Scientist: The target is a cupin type-2 domain-containing protein from Hyphomonadaceae: MTTILQSEVFMNSPVEEATDLGGGIRRTLLGYDDKILMAKVWFEAEAVGAVHTHPHSQVTYVVSGQFAAEVGGQTQLLGEGGCFFVPSMAPHGVVCVEPGILIDVFSPAREDFLAVEE

The starting nanobody, numbered sequentially along its chain, is: DVQLVESGGGVVQPGGSLRLSCVASGYGSGIKVFGWYRQAPGKEREKVAHIVGPDIPDYADSAKGRFTISRDESKNTVYLQMNSLRPEDTAAYYCRAPDLRNNERYWGQGTLVTVSS

Colleague: All structures and binding effects discussed here are computed predictions, not measurements.

Scientist: What happens with P98A and L100W in the binder's CDR3?

Colleague: The starting design, our template, has no reliable pose, so neither Pro98 nor Leu100 has known partners. The pair scores below it. Freeing the backbone and adding a large aromatic ring leaves the placement uncertain.

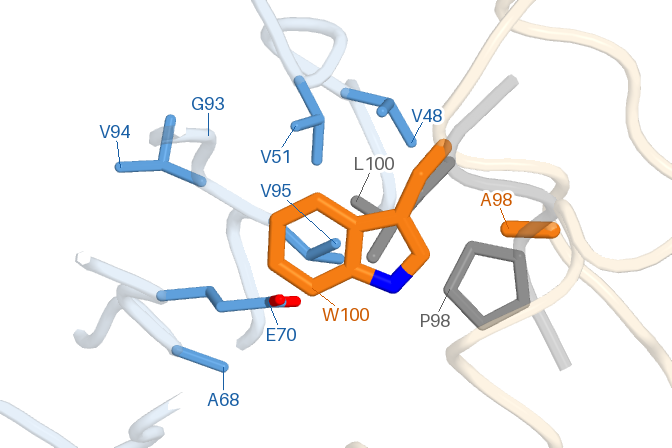
L100W and P98A near target Val48, Val51 and Val95, with old side chains gray, new ones orange and target residues blue. Throughout, dashed lines are the polar contacts of just the one model drawn; the text follows the consensus of the predictions, so the two can differ.

Scientist: And G53L in CDR2, together with L100F?

Colleague: Gly53, like Leu100, has no assignable contacts. Predicted affinity is about the same, and the extra hydrophobic surface brings no dependable pose. The template stays.

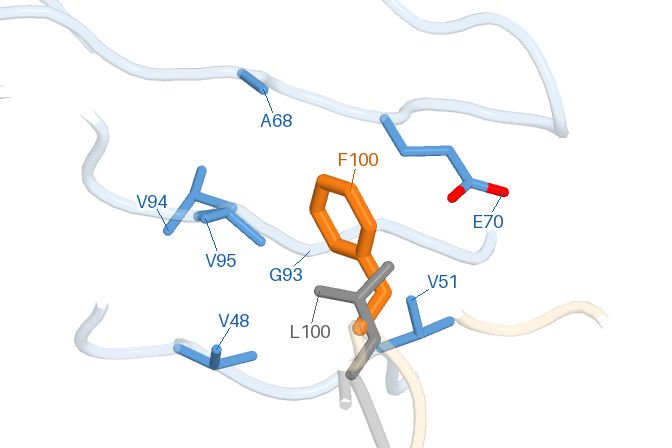
L100F with target Val48, Val51, Glu70 and Val95.

Scientist: What about V52Y alone, also in CDR2?

Colleague: What Val52 touches is unknown. With tyrosine, predicted binding is weaker, and there are no trustworthy contacts to explain why.

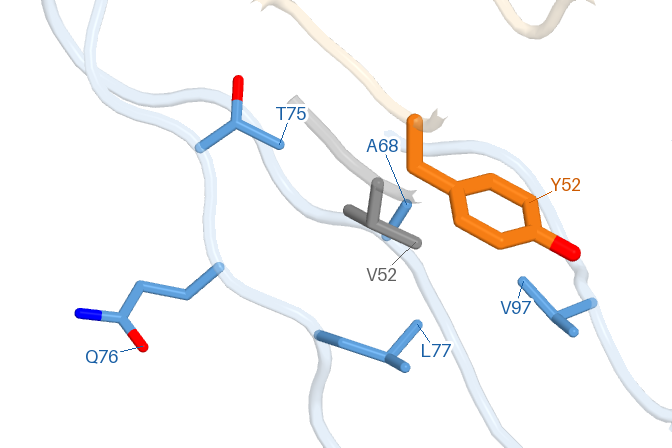
V52Y with target Ala68, Thr75 and Leu77.

Scientist: Suppose V52I is paired with P98A?

Colleague: Neither original residue has an established partner. This combination is expected to hurt. Isoleucine is only one carbon larger than valine, but the pose stays unresolved and either mutation could be responsible.

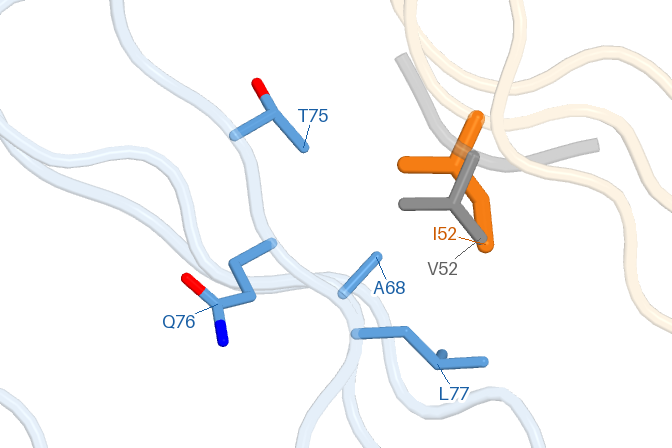
V52I with target Ala68, Thr75 and Leu77.

Scientist: How do P98L and R105H fare in CDR3?

Colleague: Pro98 and Arg105 cannot be placed against the target, and replacing them lowers predicted affinity. The loop loses a backbone restraint and most of a positive charge, with no credible docking to show which matters.

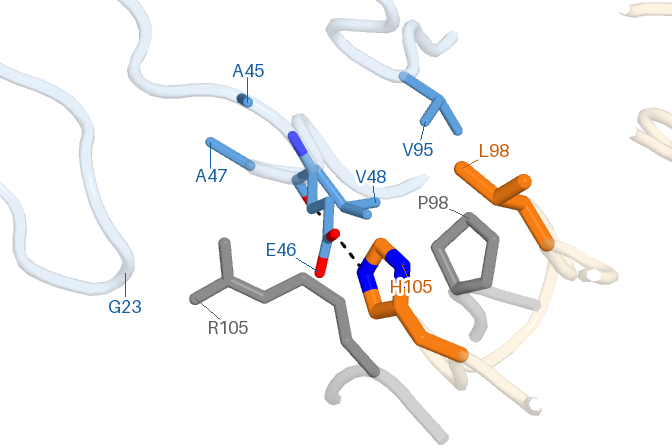
R105H and P98L with target Gly23, Glu46 and Val48.

Scientist: What about R96N with N103W, in the same loop?

Colleague: The partners of Arg96 and Asn103 are undefined here. The design scores below the template. It gives up a charge and gains a bulky ring, and still has no settled position.

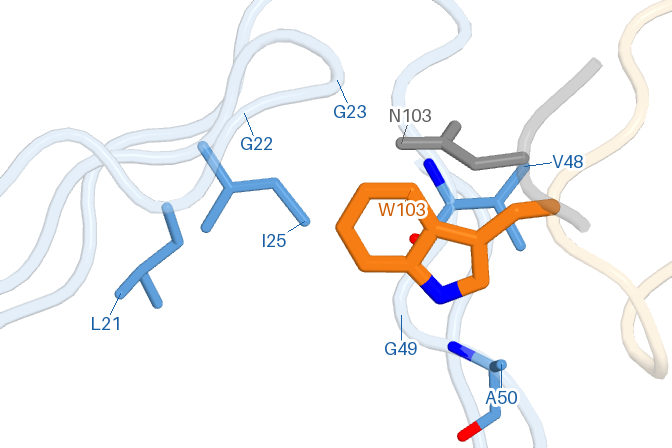
N103W with target Gly23, Ile25 and Val48.

Scientist: And G53I by itself?

Colleague: Gly53 has no known contact, and isoleucine there is expected to hurt. A branched residue might restrict the CDR2 backbone, though the uncertain pose makes that a guess.

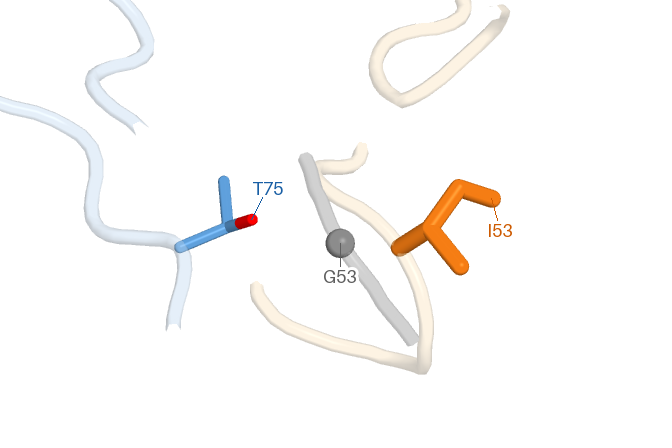
G53I with target Thr75.

Scientist: What does I56Q in CDR2 do alongside P98N?

Colleague: Neither Ile56 nor Pro98 has a clear footing on the target. Predicted binding weakens. Both replacements are polar amides, but no definite pose emerges to account for the loss.

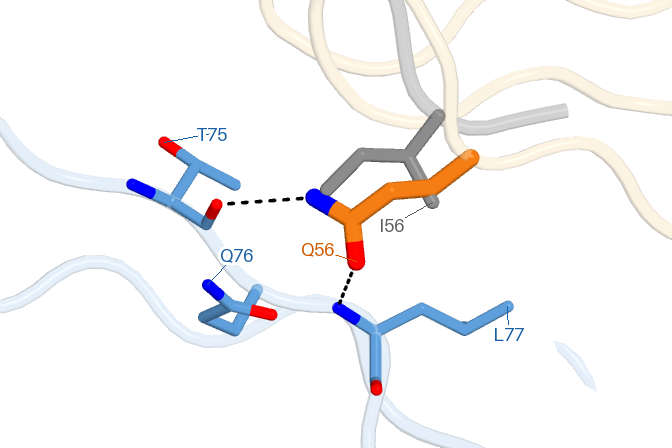
I56Q with target Thr75, Gln76 and Leu77.

Scientist: How about V52M plus L100T?

Colleague: Val52 and Leu100 remain unplaced in the template. Exchanging them for a flexible methionine and a small polar threonine gives lower predicted affinity, again without usable contacts.

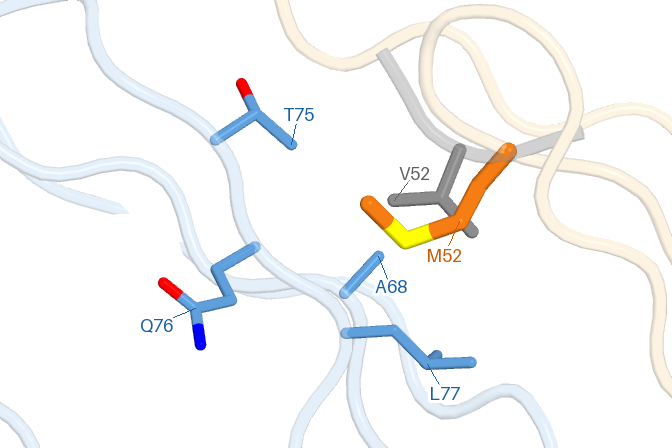
V52M with target Ala68, Thr75 and Leu77.

Scientist: And V52T alone?

Colleague: Val52's surroundings are uncertain, and the threonine design scores below the template. A hydroxyl replaces a methyl with little change in shape, so hydrophobicity may matter, but the docking is too doubtful to confirm it.

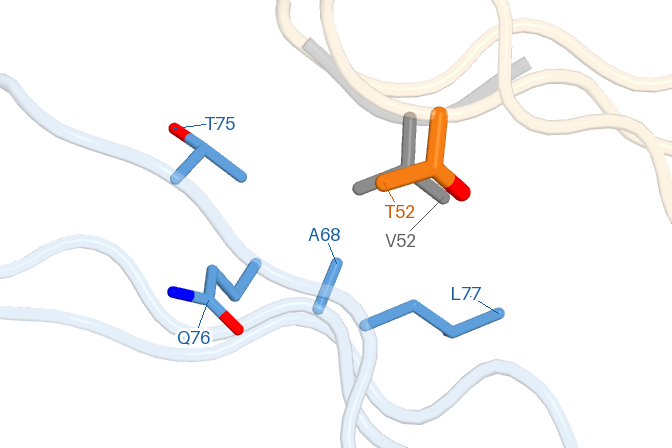
V52T with target Ala68, Thr75 and Leu77.

Scientist: What if V52Y comes with R105F?

Colleague: There are no dependable contacts for Val52 or Arg105. Predicted binding is weaker than the template's, as with V52Y alone, and the added aromatic rings establish no convincing pose.

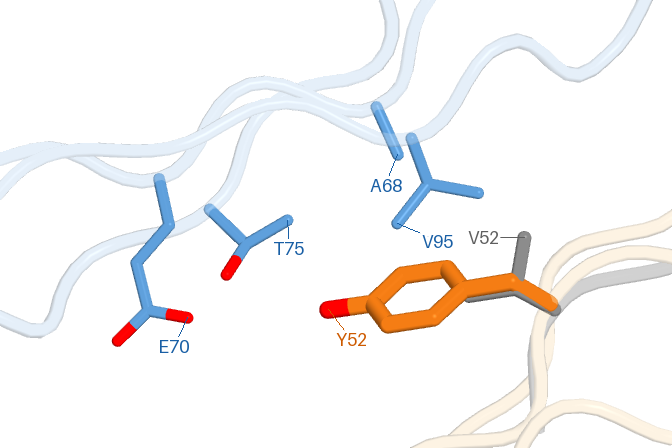
V52Y with target Ala68, Glu70, Thr75 and Val95, with the old binder overlaid on the new pose.

Scientist: What does I56V do?

Colleague: Ile56 has no identifiable partner. Predicted affinity is essentially unchanged by trimming one carbon, and the pose remains unclear, so the template keeps isoleucine.

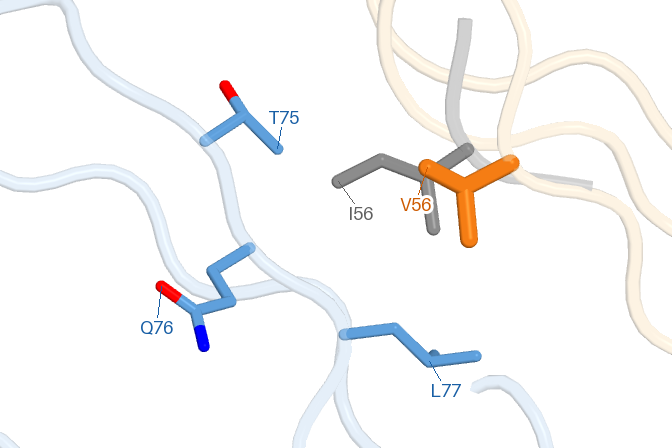
I56V with target Thr75, Gln76 and Leu77.

Scientist: And V52A?

Colleague: Starting from the same unplaced Val52, alanine is expected to hurt. No reliable contacts appear. Since tyrosine and threonine also score below valine, this position may prefer a modest hydrophobic side chain.

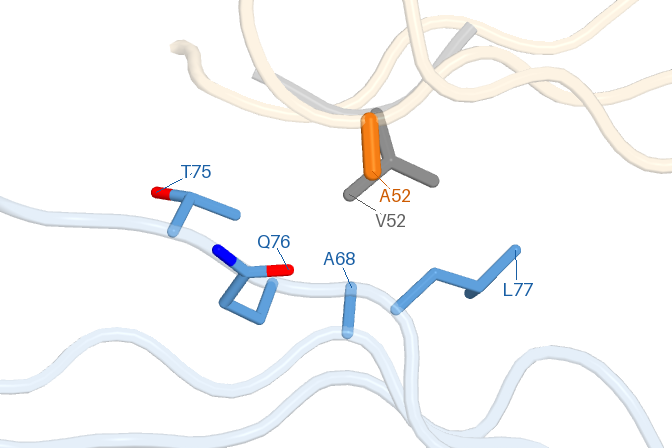
V52A with target Ala68, Thr75 and Leu77.

Scientist: What about V33L in CDR1, combined with L100E?

Colleague: Neither Val33 nor Leu100 has defined contacts. The modelled interface improves, a credible pose appears, and this design becomes the template. Binder Leu33 rests against target Glu46 and Val95, while binder Glu100 lies against target Val48. Leucine's longer reach may help seat the nanobody, but the mutations arrive together, so neither can take sole credit.

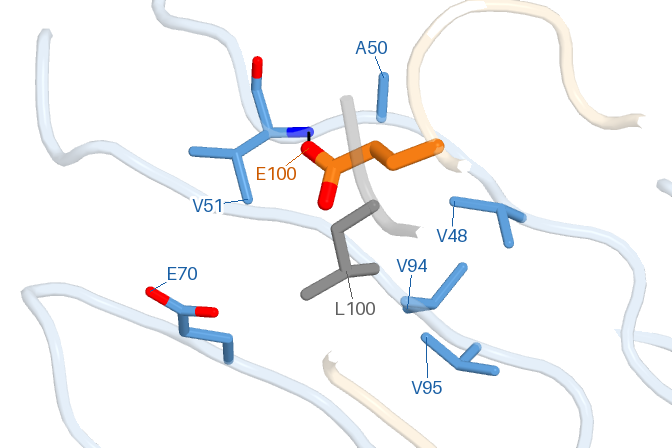
L100E with target Val48, Val51 and Val95.

Scientist: On that template, what do R96P and E100R do?

Colleague: Binder Arg96 lies against target Glu46 and forms a salt bridge with it, and binder Glu100 touches target Val48. Predicted binding is far weaker, and the pose becomes unreliable again. Proline cannot supply the salt bridge and may distort CDR3, though the charge reversal at position 100 could also contribute. The template stays.

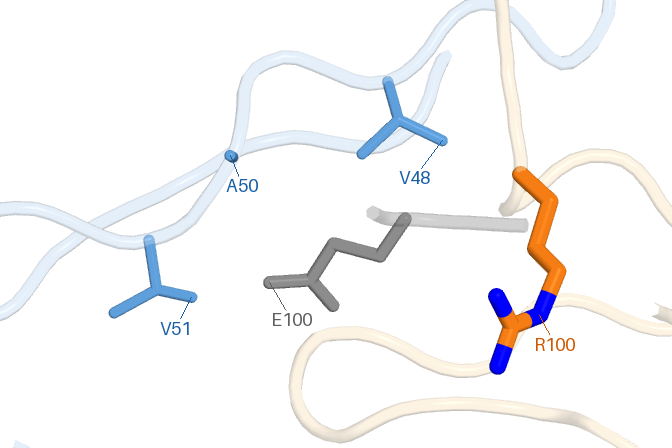
E100R with target Val48, Ala50 and Val51, with the variant overlaid on the earlier design's pose.

Scientist: What about P98V alone?

Colleague: Binder Pro98 sits against target Val48. With valine, predicted affinity is much higher, and this becomes the template. Val98 touches both Val48 and Glu46 of the target.

Contacts also shift elsewhere. Binder Ile56 meets target Gln76, and binder Asp58 moves from target Leu77 to Val97. Binder His50 leaves target Val97, and binder Glu100 leaves target Val48.

Valine's compact, branched shape probably suits this patch and lets the loop settle differently. That need not hold for any replacement of proline: designs with alanine, leucine or asparagine here scored below the start, although each carried another mutation and lacked a firm pose.

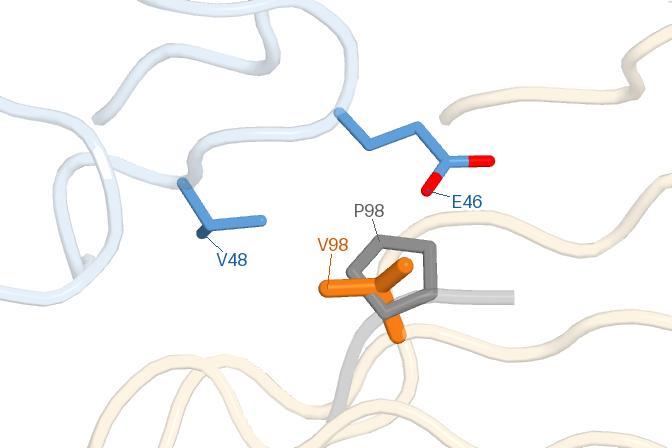
P98V with target Glu46 and Val48.

Scientist: And P57L in CDR2 with N103S in CDR3?

Colleague: Binder Pro57 has no persistent target contact. Binder Asn103 touches target Gly23 and Val48 and hydrogen-bonds to the Val48 backbone. The pair scores above the template and replaces it.

Leu57 only grazes target Leu77, and Ser103 makes no lasting contact. Instead, binder Asn102 moves against target Gly23 and Ala47 and hydrogen-bonds to the Gly23 backbone. Meanwhile, binder Ile56 loses target Gln76, binder Val98 loses target Val48, and binder Glu100 loses a hydrogen bond to the target's Val51 backbone. The smaller serine may make room for Asn102, but its effect cannot be separated from that of P57L.

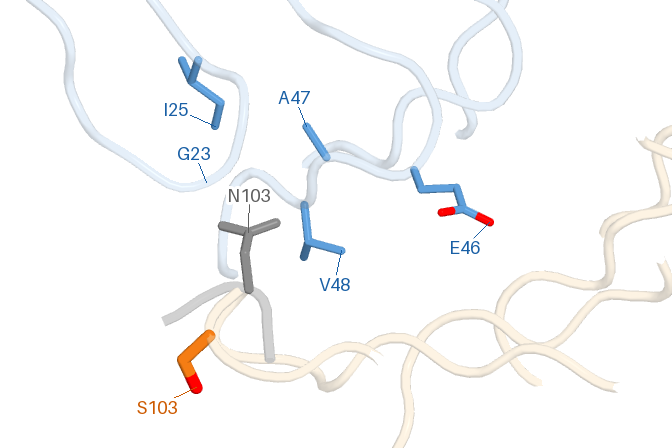
N103S with target Gly23, Ala47 and Val48.

Scientist: Which design is best overall?

Colleague: The one carrying V33L, P57L, P98V, L100E and N103S. Its predicted binding is far stronger than the start's, with moderate confidence in the interface: DVQLVESGGGVVQPGGSLRLSCVASGYGSGIKLFGWYRQAPGKEREKVAHIVGPDILDYADSAKGRFTISRDESKNTVYLQMNSLRPEDTAAYYCRAVDERNSERYWGQGTLVTVSS

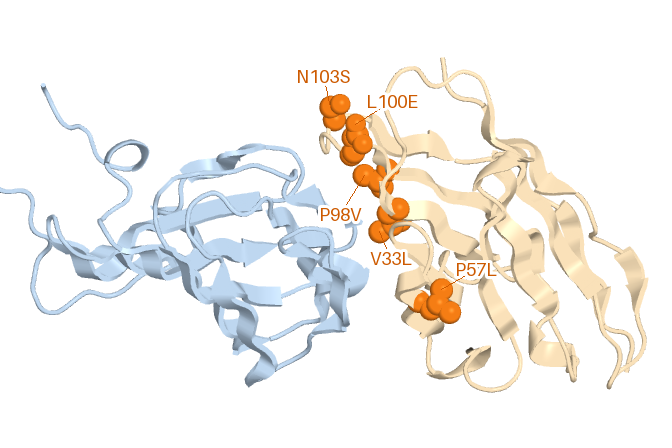
The final complex, with the target pale blue, the binder pale orange and side chains that differ from the start as orange spheres.

Scientist: So what does this target want from a binder?

Colleague: The predictions favor a cluster of partners around target Glu46. Binder Arg96 supplies a salt bridge and framework Tyr37 a hydrogen bond, while the aliphatic Leu33 and Val98 fit against it.

The target's strands also offer hydrophobic surface. Binder Leu33 and Val52 cover target Val95, with Val52 reaching target Ala68. Binder Ile56 meets target Thr75 and Leu77, and binder His50 and Asp58 lie against target Val97.

Positive side chains suit the other acidic sites. Binder Lys32 pairs with target Glu70 while lying along Val48 and Val95, and framework Lys47 pairs with target Glu98. Binder Asp58 is also near that glutamate, a possible repulsion left untested. The target's backbone takes hydrogen bonds from polar CDR3 residues: Asn102 at Gly23 and Val48, and Arg105 at Gly23.

The predictions favor valine over proline at binder position 98, and argue against combining R96P with E100R. More tentatively, since those comparisons lack firm poses, they favor keeping Val52 and avoiding isoleucine at position 53 or extra aromatic bulk in CDR3.